# A nanobody against an AraC/XylS-type helix-turn-helix domain

The surface covered by this nanobody was mostly helical, with exposed hydrophobic side chains set among charged ones and short loops along its edges. It belongs to an HTH araC/xylS-type domain-containing protein from Bacteroidota, of which the sequence here may be a single domain.

Target: MNECLVAFAHSMKPYFFDHSIVYPGQLRLKIMELLYDVAEGNRNMFLQILQLHEPVKADIKQVVEQHYASPVSLSELAYLSGRSLSSFKRDFQLIYNMSPALWIREKRLEKAKEMLETTVLPVSDICYTLGFENVSHFSRIFKEFHGQPPTLFRS

Starting nanobody: QVQLQESGGGLVQAGDSLRLSCTTSGSTNNIFAVGWFRQAPGEEREFGASINRRGVTEYADSVKGRFTISRDNAKNTVYLQMNSLKAEDTAVYYCAARVVDDDDVSDYEFYWGQGTQVTVSS

Residues are numbered sequentially along each chain, without an antibody numbering scheme. All structures and effects on binding were computed, and none was measured. Each step put one mutation into the baseline, the best design up to that point, and was compared with it.

## 1. Arg98Glu

Arg98, in the binder's CDR3, lay against the target's Ile141 and formed a salt bridge with Glu144, but it also sat near the like-charged Arg140. Reversing its charge was expected to enhance affinity greatly, and Glu98 entered the baseline.

The glutamate paired with the target's Arg105 and Arg140, which probably outweighed its own uncomfortable proximity to Glu144. The rest of CDR3 adjusted too: Ser106 gained hydrogen bonds to the target's Gly131 and His137, while binder Tyr108 let go of the target's Arg105 and Ile141.

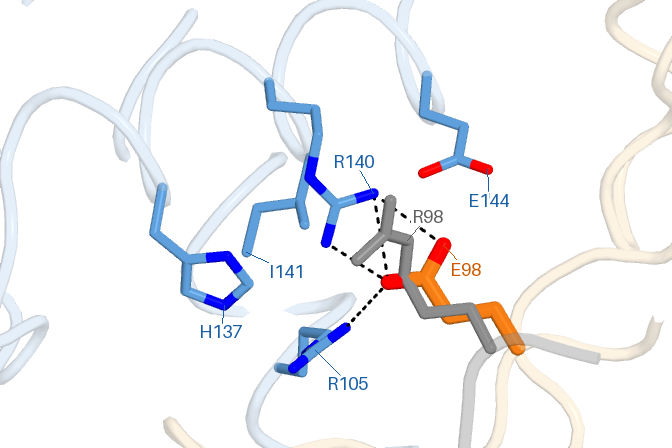
Arg98Glu beside the target's Arg105, His137, Arg140, Ile141 and Glu144, with the old side chain in gray, the new one in orange and target residues in blue. In every panel, a dashed line is a polar contact in that particular model; a bond that most other predictions lack is treated as absent in the text.

## 2. Tyr108Phe

Further along CDR3, Tyr108 now rested on the target's His137. Removing its hydroxyl was predicted to be tolerated, with no real gain, so the baseline kept tyrosine.

Phenylalanine met His137 just as before, and binder Asp107 picked up a backbone hydrogen bond to the target's Arg105. The hydroxyl, which had no partner in the baseline, seemed dispensable.

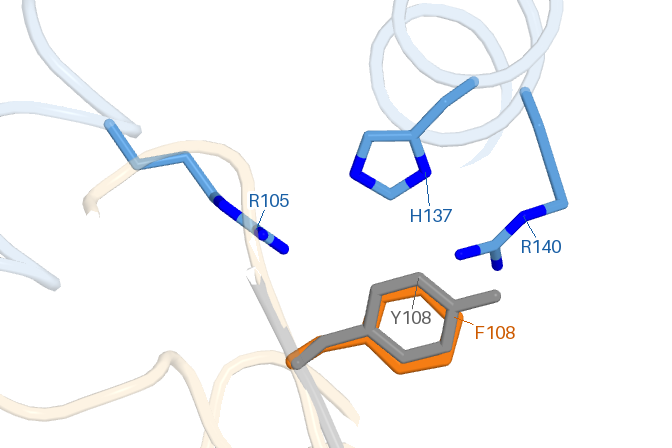
Tyr108Phe with the target's Arg105, His137 and Arg140.

## 3. Asn29Gln

In CDR1, Asn29 leaned on the target's Met98 and shared a backbone-to-backbone hydrogen bond with Ser99. The glutamine variant underperformed in silico and was dropped.

Gln29 only grazed the target's Gln93, Ser99 and Leu102, and a new contact between binder Ser106 and target Glu133 did not make up the difference. The amide was unchanged, so the extra methylene probably disturbed the close approach that pairing two backbones requires.

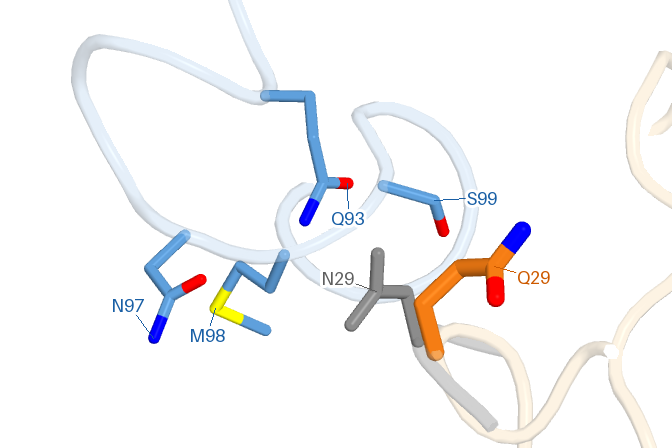
Asn29Gln with the target's Gln93, Asn97, Met98 and Ser99.

## 4. Asn30Tyr

The next binder residue, Asn30, was hydrogen-bonded to the target's Ser99. With tyrosine in its place, the design came out level in the prediction, and the baseline stood.

Tyr30 lay against Ser99 and hydrogen-bonded to the target's Gln93 instead, while binder Ser106 lost its bond to Gly131. This polar edge apparently had room for a ring but offered no net reward for it.

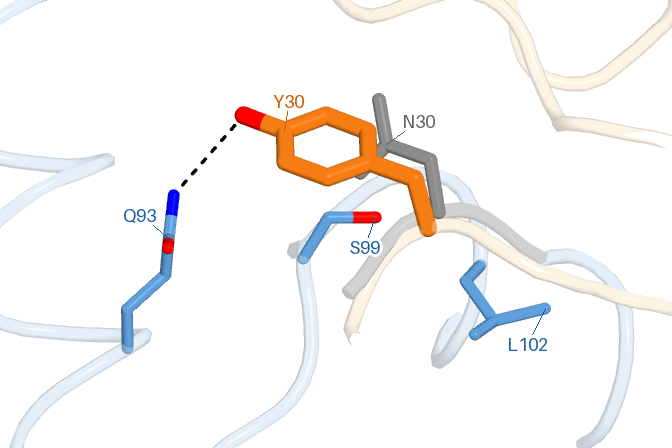
Asn30Tyr with the target's Gln93, Ser99 and Leu102.

## 5. Phe32Met

Phe32 of CDR1 nestled among the target's Leu102, Leu109, Ile141 and Phe145, also touching Arg105, Glu106 and Glu144. Methionine here was predicted to be severely damaging and was not kept.

Of those partners, Met32 retained only Arg105. Binder Asp107 and Tyr108 found new hydrogen bonds to the target's Arg105 and Arg140, respectively, while Ser106 lost Gly131. Methionine is hydrophobic, but a flexible chain probably could not fill the space as a broad, flat ring did.

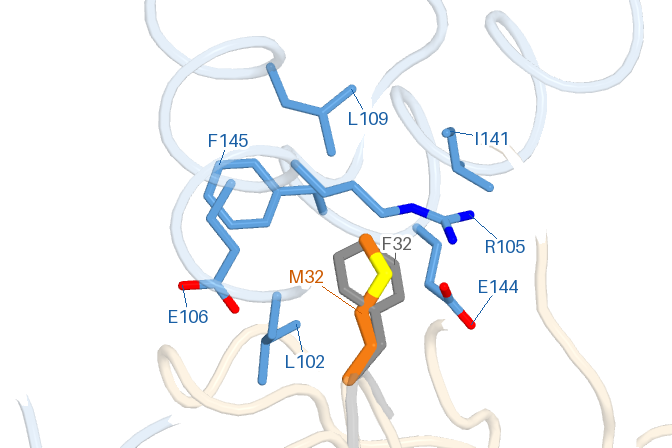
Phe32Met amid the target's Leu102, Arg105, Glu106, Leu109, Ile141, Glu144 and Phe145.

## 6. Glu58Thr

Glu58, in the binder's CDR2, made a salt bridge with the target's Lys143. A change to threonine was expected neither to help nor to hurt, and glutamate stayed.

The short, neutral side chain scarcely reached Lys143. The salt bridge therefore seemed to be worth little, as is often true of ion pairs that compete with water at the rim of an interface.

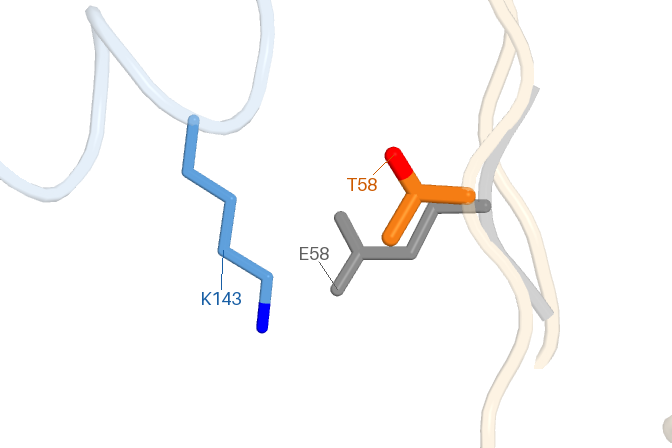
Glu58Thr with the target's Lys143.

## 7. Phe32Tyr

This mutation added a hydroxyl to the binder ring held by the target's Leu102, Leu109, Ile141, Phe145 and their neighbours. The variant came out far behind in the prediction, leaving Phe32 in place.

The complex could not be modelled with confidence, so there were no reliable contacts to explain the result. One possibility is that the hydrophobic pocket had neither room nor a hydrogen-bonding partner for the hydroxyl.

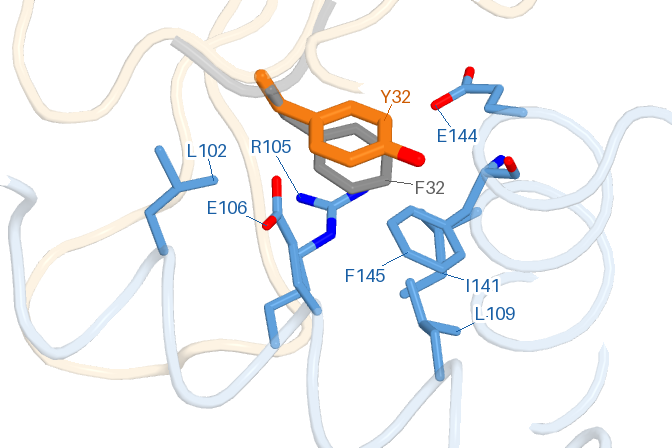
Phe32Tyr and the target's Leu102, Arg105, Glu106, Leu109, Ile141, Glu144 and Phe145.

## 8. Ser106Asn

Ser106 in CDR3 hydrogen-bonded to the backbone of the target's Gly131 and, through a backbone bond, to His137. Asparagine was predicted to be advantageous and was carried into the baseline.

Asn106 preserved the Gly131 bond and, although it gave up His137, settled against the target's Glu133. Binder Asp102 also came into contact with target Lys89. The somewhat larger polar side chain probably covered more of the target's loop while still satisfying its exposed backbone.

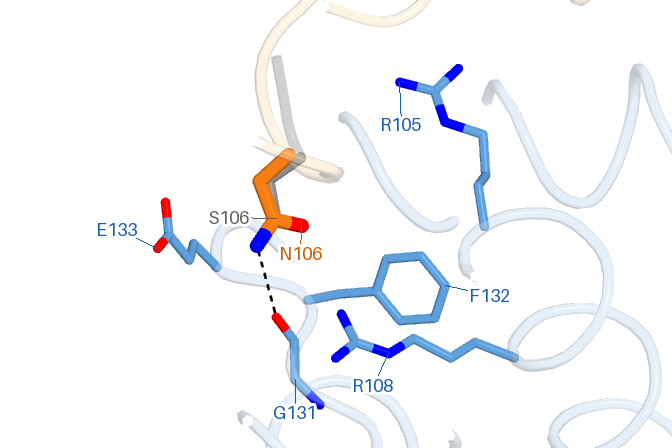
Ser106Asn with the target's Arg105, Arg108, Gly131, Phe132 and Glu133.

## 9. Asp101Gly

The binder's Asp101, also in CDR3, only brushed the target's Ala101. Glycine was predicted to leave affinity about where it was, and it was not adopted.

Contact with Ala101 remained marginal. Binder Asn106 gained a hydrogen bond to the backbone of target Glu133, and binder Asp102 slipped off Lys89. With so little to touch, the side chain at 101 appeared to contribute little.

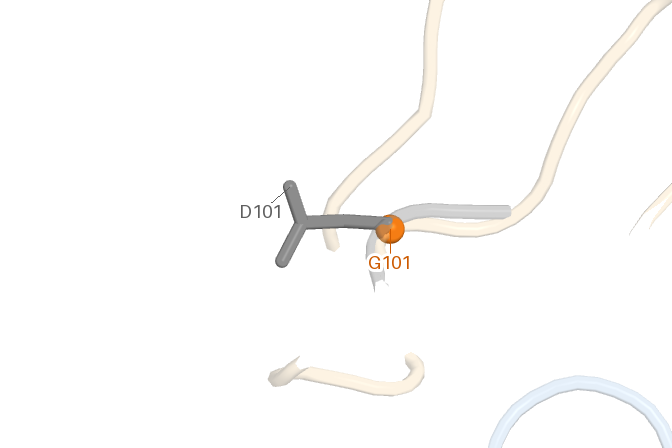
Asp101Gly, with no target residue near enough to be drawn.

## 10. Phe32His

Histidine replaced the binder's Phe32 in the pocket lined by the target's Leu102, Leu109, Ile141 and Phe145. This was expected to reduce affinity sharply, and the baseline was unchanged.

His32 touched only Leu102 and Phe145. Its ring is smaller and more polar, so it probably filled the pocket poorly and was costlier to remove from water. Taken with methionine and tyrosine, this suggested that the site needed the shape and nonpolar character of phenylalanine together.

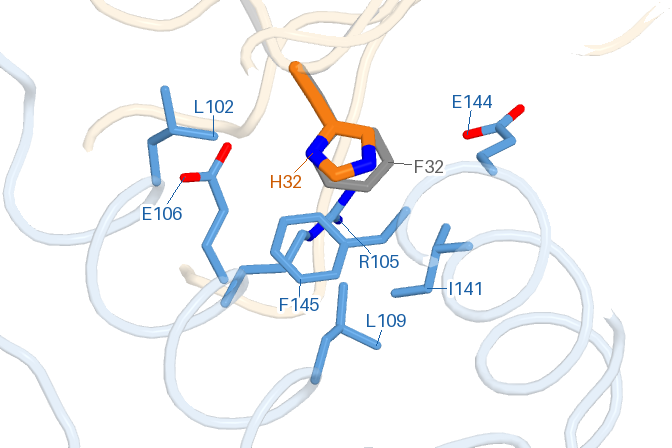
Phe32His amid the target's Leu102, Arg105, Glu106, Leu109, Ile141, Glu144 and Phe145.

## 11. Asn106Ile

Binder Asn106, hydrogen-bonded to the target's Gly131 backbone and resting on Glu133, was exchanged for isoleucine. The mutation was expected to hurt, so asparagine remained.

Ile106 lost both interactions and made only a backbone hydrogen bond to the target's Arg105, while binder Asp102 drew away from Lys89. A hydrocarbon side chain cannot hydrogen-bond as serine and asparagine can, which probably accounted for the decline.

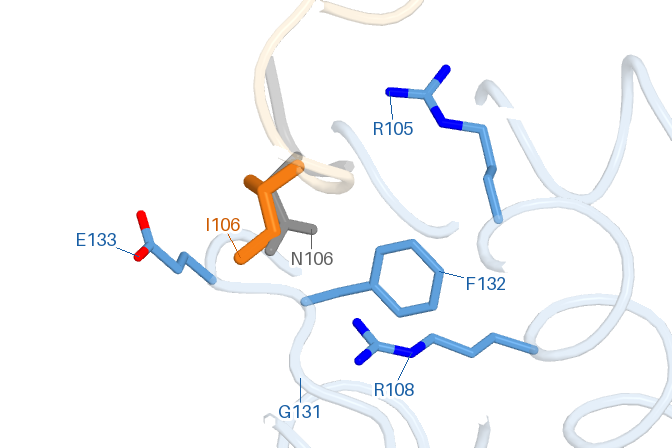
Asn106Ile with the target's Arg105, Arg108, Gly131, Phe132 and Glu133.

## 12. Asn106Phe

The same asparagine, with its links to the target's Gly131 and Glu133, was next changed to phenylalanine. This variant underperformed by a wide margin in silico and was set aside.

The ring lay against the target's Gly131 and Phe132 without any hydrogen bond, and binder Asp102 again lost its close contact with Lys89. Covering a polar backbone with a bulky group that cannot bond to it may explain why this fared worse than isoleucine.

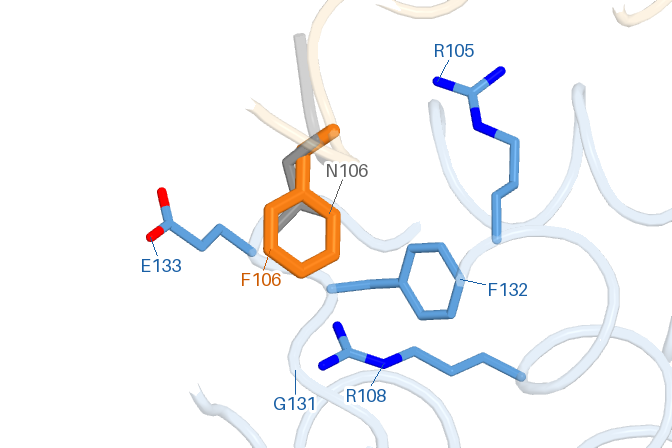
Asn106Phe with the target's Arg105, Arg108, Gly131, Phe132 and Glu133.

## 13. Tyr108Val

Valine took the place of binder Tyr108, removing the ring that sat on the target's His137. The design came out roughly even in the prediction and did not displace the baseline.

Val108 just skimmed the target's Arg105. Elsewhere, binder Arg54 gained a hydrogen bond to His146, Phe32 lost touch with Ile141, and Glu98 lost its salt bridge to Arg105. Even the ring at 108 appeared to be optional.

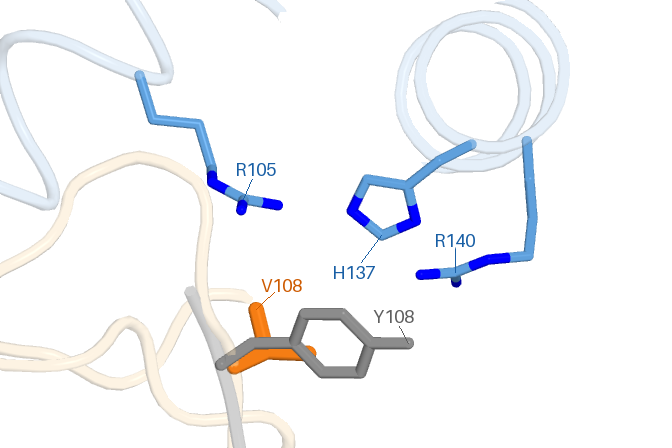
Tyr108Val with the target's Arg105, His137 and Arg140.

## 14. Tyr108Leu

Leucine offered a larger aliphatic substitute for the binder tyrosine on the target's His137. It was predicted to be tolerated without benefit, and Tyr108 was retained.

Leu108 lay against the target's Arg105 and Ile141. Binder Val105 reached target Leu74, while binder Val100 and Glu98 lost their contacts with Arg105. As with valine, Glu98 kept its pairing with Arg140, hinting that this might be the more important of its salt bridges.

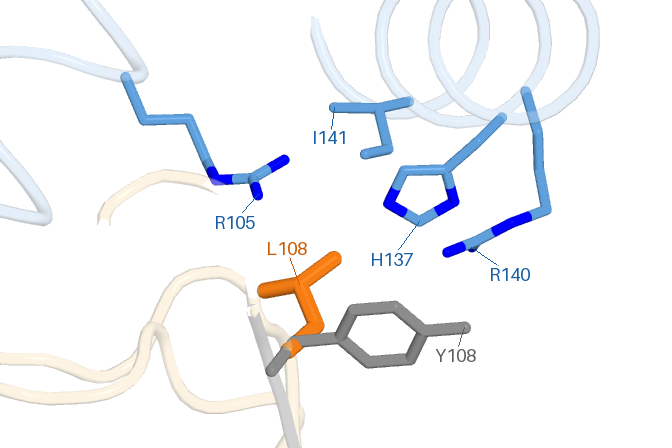
Tyr108Leu with the target's Arg105, His137, Arg140 and Ile141.

## 15. Glu58Arg

Arginine reversed the charge of binder Glu58, the salt-bridge partner of the target's Lys143. The variant outperformed the baseline in silico and replaced it.

Despite the like charge of Lys143, Arg58 stretched along the target's Lys143, Glu144 and Gly147 and formed a salt bridge with Glu144. Binder Ala33 and Ser50 also engaged Glu144, and Glu98 was no longer close to it, although binder Val105 lost a backbone hydrogen bond to target Arg105. Since threonine had been neutral, the gain probably came from arginine's reach and its pairing with Glu144, more than from removing the acid.

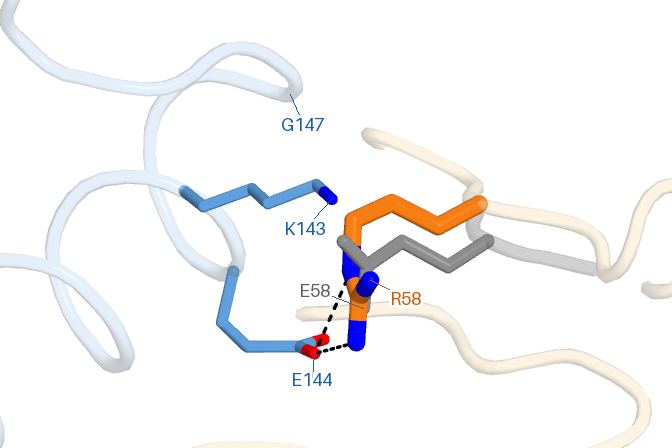
Glu58Arg with the target's Lys143, Glu144 and Gly147.

## The resulting design

The best design carried Arg98Glu, Ser106Asn and Glu58Arg. It came out far ahead of the starting nanobody in the prediction, with a confidently modelled interface.

Final nanobody: QVQLQESGGGLVQAGDSLRLSCTTSGSTNNIFAVGWFRQAPGEEREFGASINRRGVTRYADSVKGRFTISRDNAKNTVYLQMNSLKAEDTAVYYCAAEVVDDDDVNDYEFYWGQGTQVTVSS

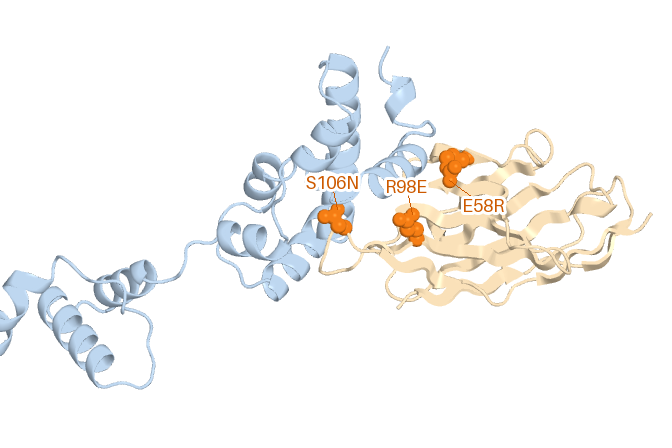
The whole final complex, with the target in pale blue, the binder in pale orange and the side chains that differ from the start as orange spheres.

## What this target wants from a binder

The predictions favored phenylalanine at binder position 32, filling the target's pocket of Leu102, Leu109, Ile141 and Phe145. Around it, they favored an acid at binder 98 facing the target's Arg105 and Arg140, and a long basic side chain at 58 reaching Glu144. At the edges they preferred asparagine, short and polar, both at binder 106 against the Gly131 backbone and at 29 beside the target's Ser99.

Binder positions 30, 101 and 108 accepted the substitutions tried. Other modelled contacts went untested, including binder Arg53 with target Glu106, Asp103 with Lys89, and the hydrophobic contacts of the binder's Val100 and Val105. The changes to avoid, by these predictions, were a flexible or more polar residue at 32, a hydrophobic one at 106, a longer amide at 29, and a return to arginine at 98 beside the target's Arg140.